An arginine at the very end of the target chain gave this site its most distinctive feature: a positive charge beside a stretch of β-sheet bearing aromatic side chains. The target was human T cell receptor alpha variable 18, and the binder was a nanobody.

Target sequence: DSVTQTEGPVTLPERAALTLNCTYQSSYSTFLFWYVQYLNKEPELLLKSSENQETDSRGFQASPIKSDSSFHLEKPSVQLSDSAVYYCALR

Starting nanobody: QVQLVESGGGMVQPGGSLRLSCAASGFTFSDYNMSWVRRAPGKGPEWVSYIFSGGSLKLYADSVKGRFTISRDNAKNTLYLQMNSLKPEDTALYYCARTSLDTGKADYWGQGTQVTVSS

This is the structural model for those sequences.
Amino acid sequence: DSVTQTEGPVTLPERAALTLNCTYQSSYSTFLFWYVQYLNKEPELLLKSSENQETDSRGFQASPIKSDSSFHLEKPSVQLSDSAVYYCALR
Amino acid sequence: QVQLVESGGGMVQPGGSLRLSCAASGFTFSDYNMSWVRRAPGKGPEWVSYIFSGGSLKLYADSVKGRFTISRDNAKNTLYLQMNSLKPEDTALYYCARTSLDTGKADYWGQGTQVTVSS
């Protein structure tokens, strides 16, 4: 099982749309997760996959797409407070 | 009952090494992300390192990068922290913490193991 996400810095102006790519390979039913790590803090859970699309209170969303094996993270309009490191994981 | 028991702390001179262990029981260890957190005298808790349940992603605070290595053995339900090139500012009580799958924040931690770095 593996997860691949876009690496390296992404620089966007305020209010720009954000998409961070995540693809996975798994032979089993899996749960997918996005985590966020703000400067000098431990990572925290942002979103996990579910049957119903969940939006985070900060405006993030993600849906697993089995045909593409993807779980891309989206936010329509970023803020300066979104500056962080984002991680995709599967279990 | 969830239990996390840290060990391996002690007194060492600057430049020395220690390996901390955390024995986990009462839950399916392999399902959980785990972390090390430390509390220096007179200070609040400081996150040190984080490892995902599968062991493939390992994260470190800037203050310990290149000196500390987190690892886990899911077959033995044990979390480790290898600490090299220790400095006096690494003196602290080190806690092993389990990260909640639902919130992404620590929900259980142990009693801690003391690390003291001094000449």
């Amino acid at each position: 099982d593996s997860v691949t996400q876009t690496e390296g810095p992404v620089t966007l102006p305020e209010r720009a749309a954000l998409t961070l790519n995540c693809t996975y390979q798994s032979s089993y039913s899996t749960f997918l997760f996005w985590y966020v790590q703000y400067l000098n803090k431990e990572p925290e859970l942002l979103l996990k996959s579910s049957e119903n699309q969940e939006t985070d209170s900060r405006g993030f969303q993600a849906s697993p797409i089995k045909s593409d094996s993807s779980f891309h993270l989206e936010k329509p309009s970023v803020q300066l407070s979104d500056s962080a490191v984002y991680y995709c994981a599967l279990r | 009952q969830v239990q996390l028991v840290e060990s391996g702390g002690g007194m060492v001179q600057p430049g020395g090494s220690l390996r901390l262990s955390c024995a986990a029981s009462g839950f399916t260890f392999s399902d959980y992300n785990m972390s090390w957190v430390r509390r220096a005298p007179g200070k609040g808790p400081e996150w040190v390192s984080y490892i995902f349940s599968g062991g493939s992603l390992k994260l470190y605070a800037d203050s310990v990068k290149g000196r500390f290595t987190i690892s886990r053995d899911n077959a033995k339900n044990t979390l480790y922290l290898q600490m090299n090139s220790l400095k006096p500012e690494d003196t602290a009580l080190y806690y092993c913490a389990r990260t909640s799958l639902d919130t992404g924040k620590a929900d259980y931690w142990g009693q801690g193991t003391q690390v003291t770095v001094s000449s």

Nothing here was measured; all structures and binding effects were predicted by computation. Residues are numbered sequentially along each chain, not by an antibody scheme.

In the starting model, the target's Arg91 formed a salt bridge with binder Asp31 and lay against binder Leu101, while target Lys48 paired with binder Asp102. On the sheet, the binder's Asn33 and Phe52 met Tyr35, and its Leu57 and Leu59 covered Tyr87. Binder Trp47, Tyr50 and Leu59 rested on the target loop from Lys41 to Pro43. A script chose each swap and applied it to the reference, meaning the best design so far.

## Variant 1: G104M

With G104M in CDR3, predicted affinity fell. Gly104 had only grazed the target's Pro43, Glu44 and Leu45, and the methionine variant could not be placed reliably. There may have been too little room for a side chain, or the loop may have needed glycine's flexibility.

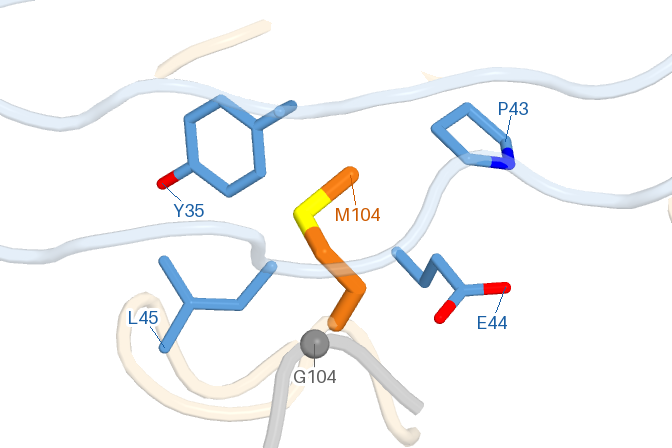
G104M near target Tyr35, Pro43, Glu44 and Leu45, with the old residue in gray, the new one in orange and the target's residues in blue. These views use one predicted model apiece and draw its polar contacts as dashes; the text counts only contacts that most of the models share.

## Variant 2: T103M

The neighbouring CDR3 swap, T103M, lowered predicted affinity. Thr103 had made only glancing contact with target Leu45, and the variant gave no dependable pose, so contacts did not explain the loss. Threonine's short, branched side chain possibly helped shape the loop.

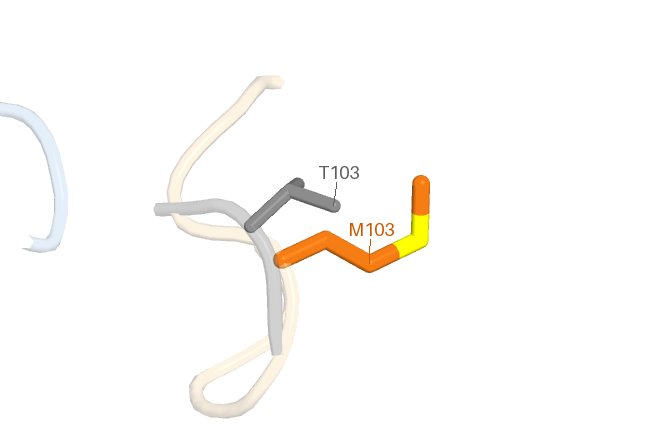
T103M, with no target residue close enough to be drawn.

## Variant 3: F52W

F52W enlarged an aromatic ring in CDR2, and predicted affinity fell. Phe52 had sat against the target's Tyr35 and Ala89, whereas with tryptophan the binding arrangement became uncertain. A small alanine beside a tyrosine can leave a shallow hollow, and this one probably fitted a phenyl ring better than an indole.

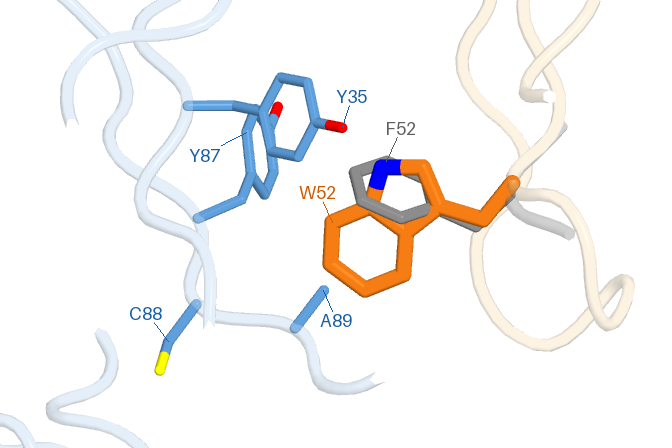
F52W beside target Tyr35, Tyr87, Cys88 and Ala89.

## Variant 4: D102G

Removing a CDR3 side chain with D102G brought predicted affinity down. Asp102 had formed a salt bridge with target Lys48, and no convincing complex emerged without it. Loss of the charge pair was the likeliest cause, although glycine could also have loosened the loop.

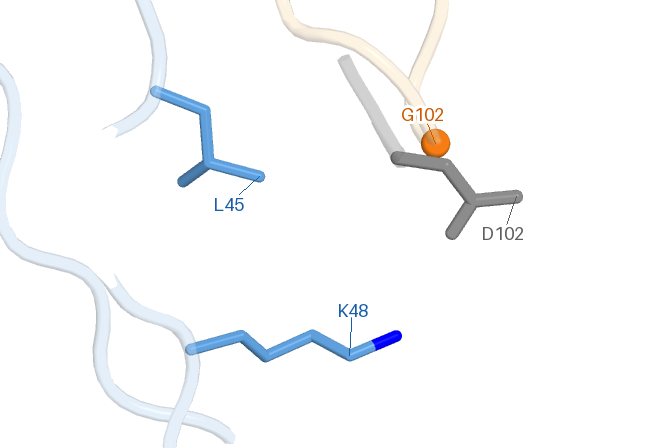
D102G with target Leu45 and Lys48.

## Variant 5: S53R

After S53R in CDR2, predicted affinity fell sharply. Ser53 had just brushed target Arg91, and the arginine variant had no trustworthy pose. A long, positive side chain so near the target's own arginine would plausibly bring both crowding and repulsion.

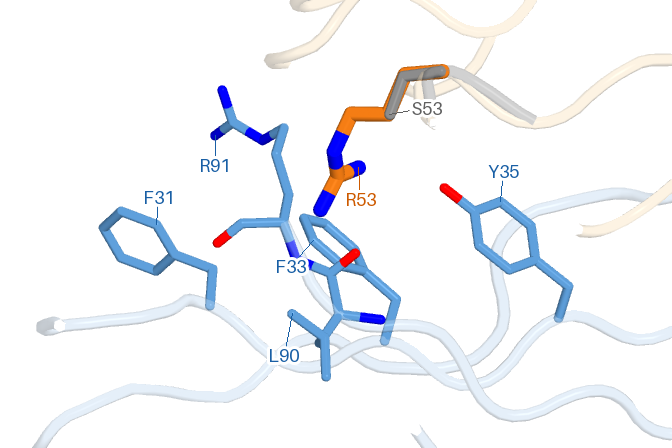
S53R laid onto the earlier design's pose, with target Phe31, Phe33, Tyr35, Leu90 and Arg91.

## Variant 6: N33L

N33L, in CDR1, reduced predicted affinity. The amide of Asn33 had hydrogen-bonded to target Tyr35, and the variant's placement was unclear. Leucine is similar in size but has no polar group, which suggested that filling the space was not enough.

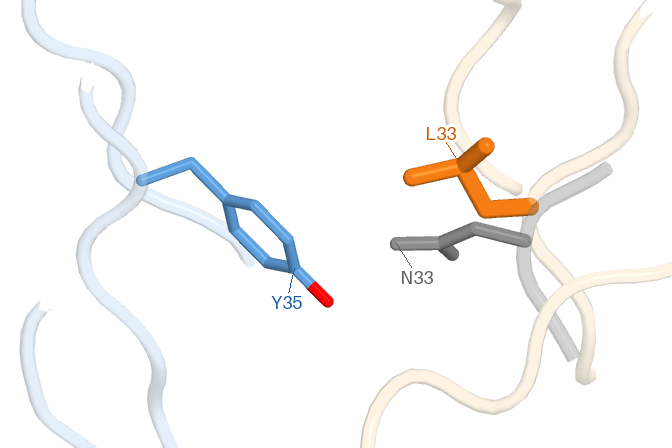
N33L next to target Tyr35.

## Variant 7: N33W

When N33W put a large aromatic at the same position, predicted affinity fell. The asparagine that bonded to target Tyr35 was gone, and no reliable new contacts could be read. Tryptophan can donate a hydrogen bond, but its bulk presumably prevented the same geometry.

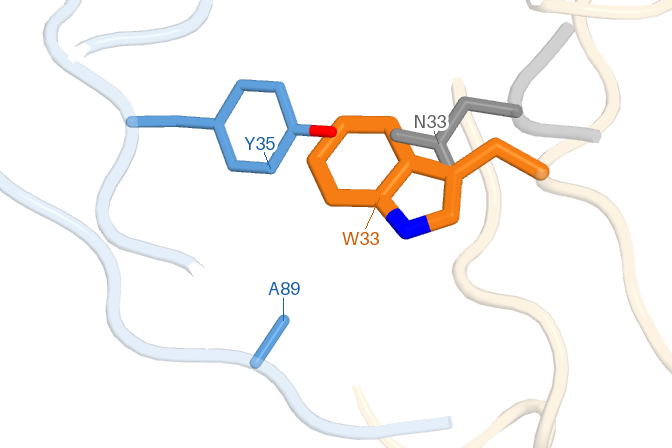
N33W with target Tyr35 and Ala89.

## Variant 8: L101Q

L101Q in CDR3 left predicted affinity about the same. Leu101 had leaned on target Arg91, and glutamine kept that contact while adding a hydrogen bond to it. Such a bond may do little more than replace bonds to water. The swap was not kept.

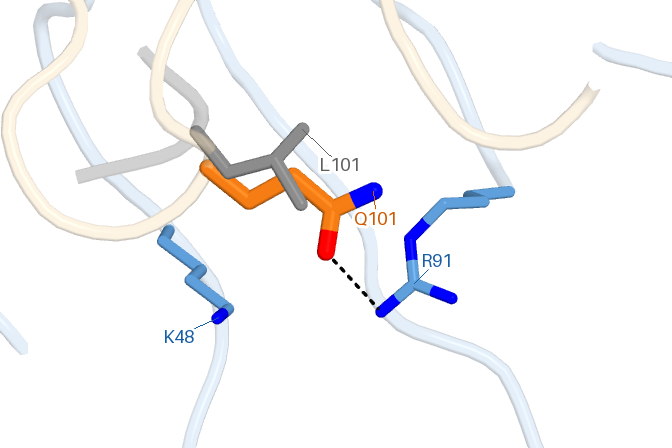
L101Q near target Lys48 and Arg91.

## Variant 9: N33D

N33D turned the CDR1 amide into an acid, and predicted affinity dropped. Where asparagine had bonded to target Tyr35, aspartate gave no well-defined complex despite its nearly identical shape. Taken with leucine and tryptophan, this pointed to a need for a compact, neutral hydrogen-bonding group. The starting design was still the reference.

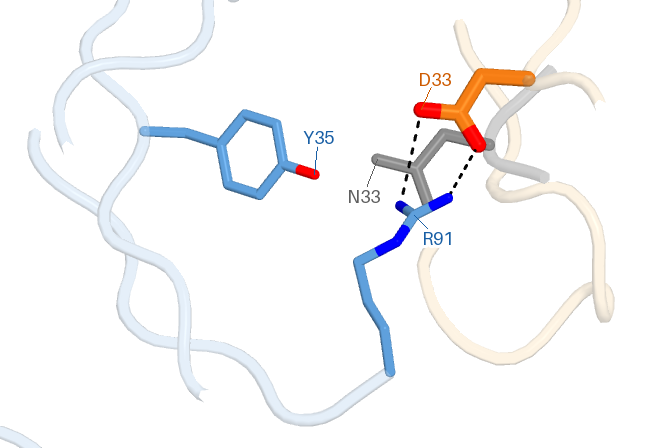
N33D with target Tyr35 and Arg91.

## Variant 10: A106R

With A106R in CDR3, predicted affinity rose. Ala106 had made no consistent contact, but arginine reached target Glu42 and formed a salt bridge, the probable source of the gain. Along the same target loop, binder Asp62 came to rest against Asn40, while binder Trp47 lost touch with Pro43. This variant became the reference.

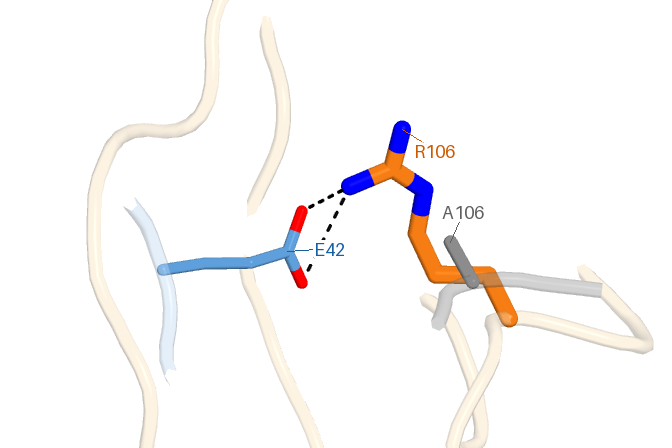
A106R and target Glu42.

## Variant 11: D31E

Lengthening a CDR1 acid through D31E made no real difference to predicted affinity. Aspartate and glutamate each lay against target Arg91 and formed a salt bridge with it, so the flexible arginine apparently accommodated either length. The reference retained Asp31.

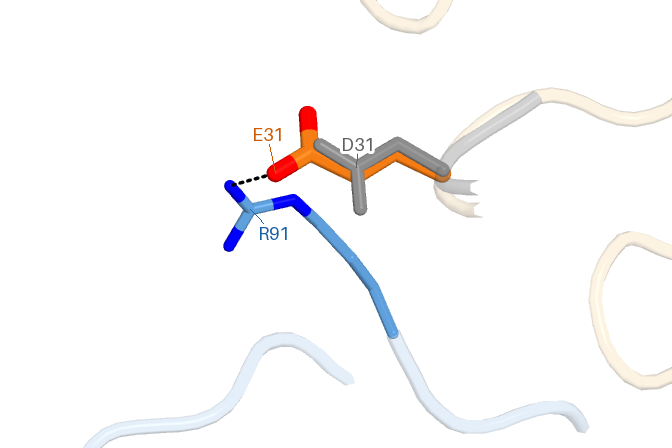
D31E beside target Arg91.

## Variant 12: L101D

L101D, in CDR3, raised predicted affinity. Leucine had simply rested on target Arg91, whereas aspartate formed salt bridges with Arg91 and Lys48, made a backbone hydrogen bond to Lys48 and sat against target Phe33. Since neutral glutamine had changed little here, the negative charge between these basic residues was probably what mattered. Asp101 joined Arg106 in the reference.

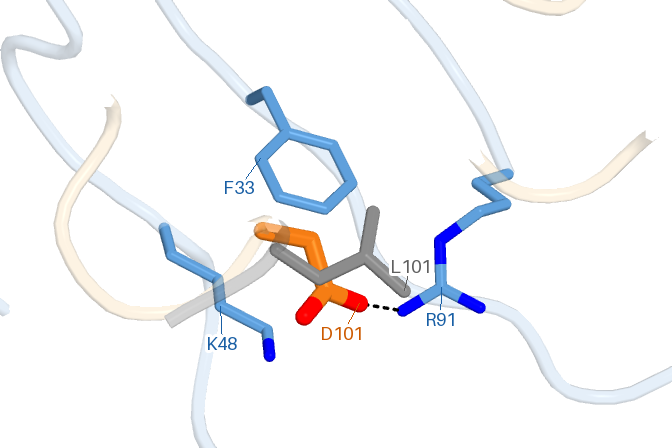
L101D among target Phe33, Lys48 and Arg91.

## Variant 13: R106L

Predicted affinity fell with R106L in CDR3. The salt bridge to target Glu42 disappeared, and leucine only skimmed that residue. With both alanine and leucine faring worse than arginine, this position seemed to reward charge and reach more than nonpolar bulk. Arg106 stayed.

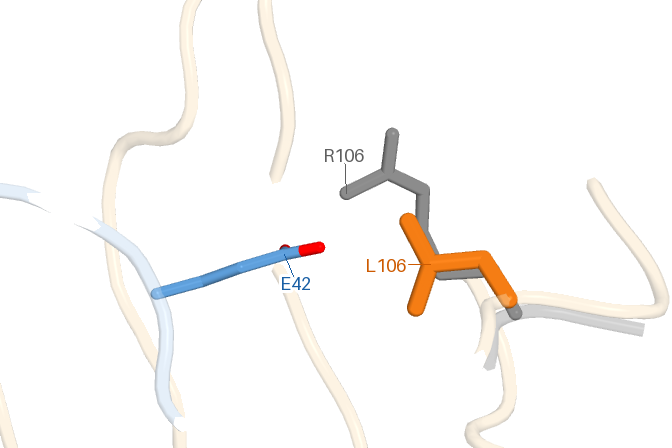
R106L and target Glu42.

## Variant 14: T103F

T103F placed an aromatic ring in CDR3, and predicted affinity declined. Threonine had scarcely met target Leu45, while phenylalanine pressed against Tyr35 and Pro43, and the binder shifted. Binder Asp62 gained a hydrogen bond to the backbone of target Asn40, and binder Asp101 gained a backbone hydrogen bond to Tyr35.

However, binder Asp31 lost its packing and salt bridge with Arg91, and binder Asn33 lost its bond to Tyr35. The new contacts apparently did not repay the loss of these CDR1 interactions. As with methionine, a larger side chain fared worse, and Thr103 remained.

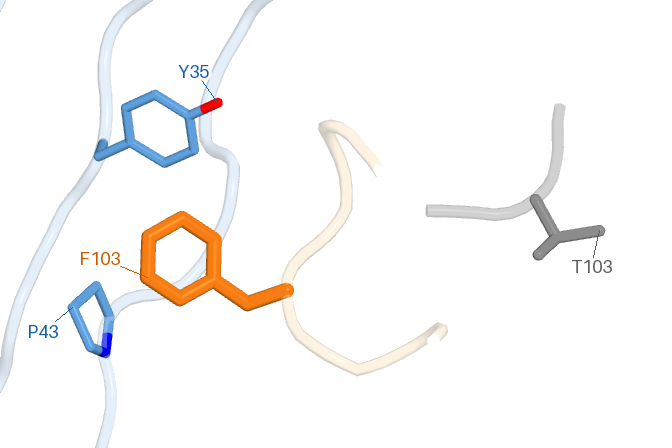
T103F with target Tyr35 and Pro43, the old binder laid onto the new pose.

## Variant 15: L57R

Predicted affinity rose with L57R in CDR2. Leu57 had covered target Tyr87, and arginine preserved that contact while hydrogen-bonding to Gln5 and to the backbone of Cys88. Its aliphatic stem seemingly did leucine's job, leaving the guanidinium group to engage polar partners that leucine could not. The swap was carried forward.

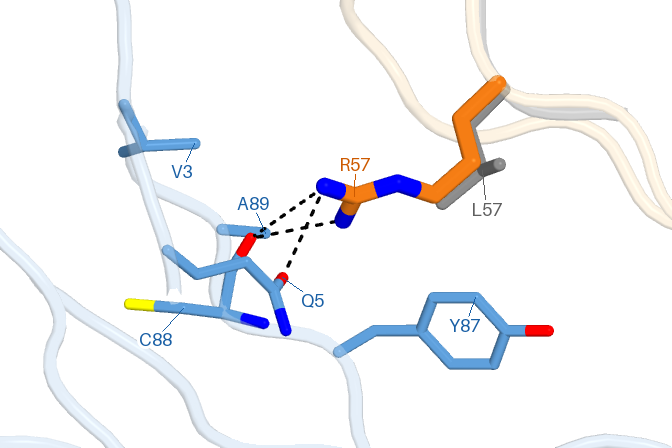
L57R with target Val3, Gln5, Tyr87, Cys88 and Ala89.

## Variant 16: D101E

After D101E in CDR3, predicted affinity held about level. Glutamate kept the salt bridges with target Lys48 and Arg91 and the contact with Phe33. It gave up the backbone hydrogen bond to Lys48 and the packing against Arg91, while binder Asp62 picked up packing and a backbone hydrogen bond with target Asn40. Charge appeared to count for more than length, and the reference kept Asp101.

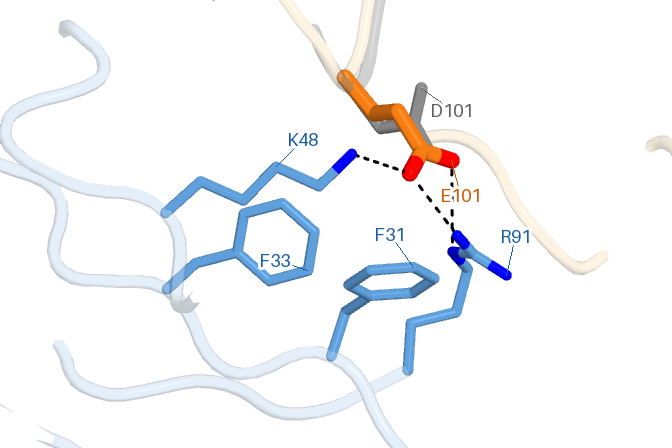
D101E among target Phe31, Phe33, Lys48 and Arg91.

## Variant 17: S53A

S53A in CDR2 left predicted affinity essentially unchanged. In the reference, Ser53 made only marginal contact with target Leu90, and alanine had no persistent partner. The hydroxyl thus looked dispensable, and the earlier loss with arginine more likely reflected added bulk or charge. Ser53 was retained.

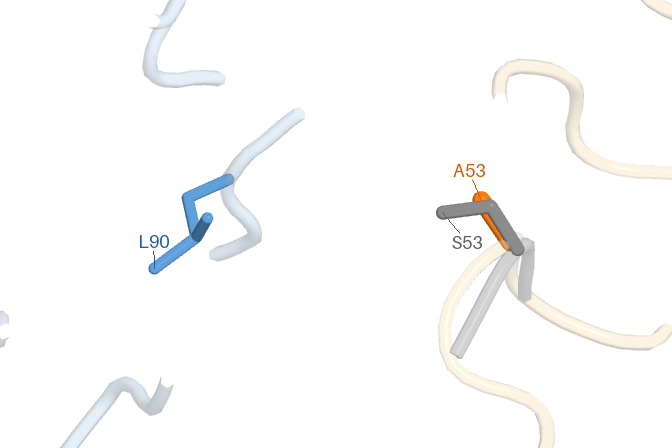
S53A near target Leu90.

## The resulting design

The best design carried L57R+L101D+A106R. Its predicted affinity was far above that of the starting nanobody, although the interface was modelled with only moderate confidence.

Final nanobody: QVQLVESGGGMVQPGGSLRLSCAASGFTFSDYNMSWVRRAPGKGPEWVSYIFSGGSRKLYADSVKGRFTISRDNAKNTLYLQMNSLKPEDTALYYCARTSDDTGKRDYWGQGTQVTVSS

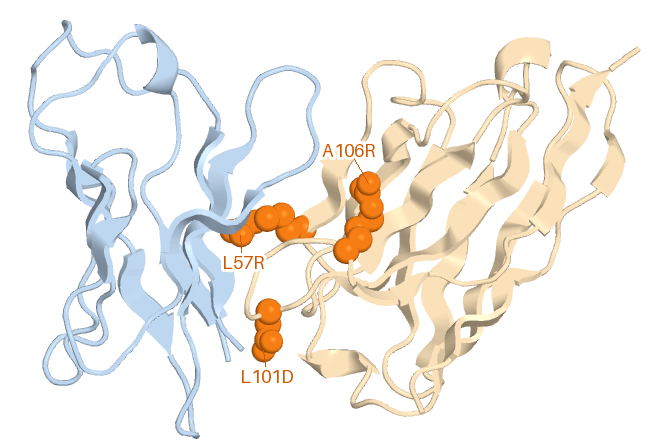
The whole final complex, with the target in pale blue, the binder in pale orange and the side chains that differ from the start as orange spheres.

## What this target wants from a binder

The predictions favored charges matched to the target around an aromatic centre. The target's Arg91 and Lys48 were best met by acids at binder positions 31, 101 and 102, with aspartate and glutamate serving about equally at 31 and 101. Target Glu42 favored arginine at binder position 106. Arginine also suited position 57, where it could cover target Tyr87 and still bond to Gln5 and the Cys88 backbone.

At the centre, the models preferred the binder's small, neutral Asn33 as a partner for target Tyr35, and its Phe52 against Tyr35, Tyr87 and Ala89. Binder Trp47, Tyr50 and Leu59 supplied packing along the Lys41 to Pro43 loop, though no alternatives were tried there.

The predictions argued against removing the charge at binder position 102 or 106, replacing Asn33, or adding bulk at 52, 103 or 104, even where a larger side chain made contacts of its own. Most strongly, they disfavored arginine at position 53, close to target Arg91, where a small serine or alanine sufficed.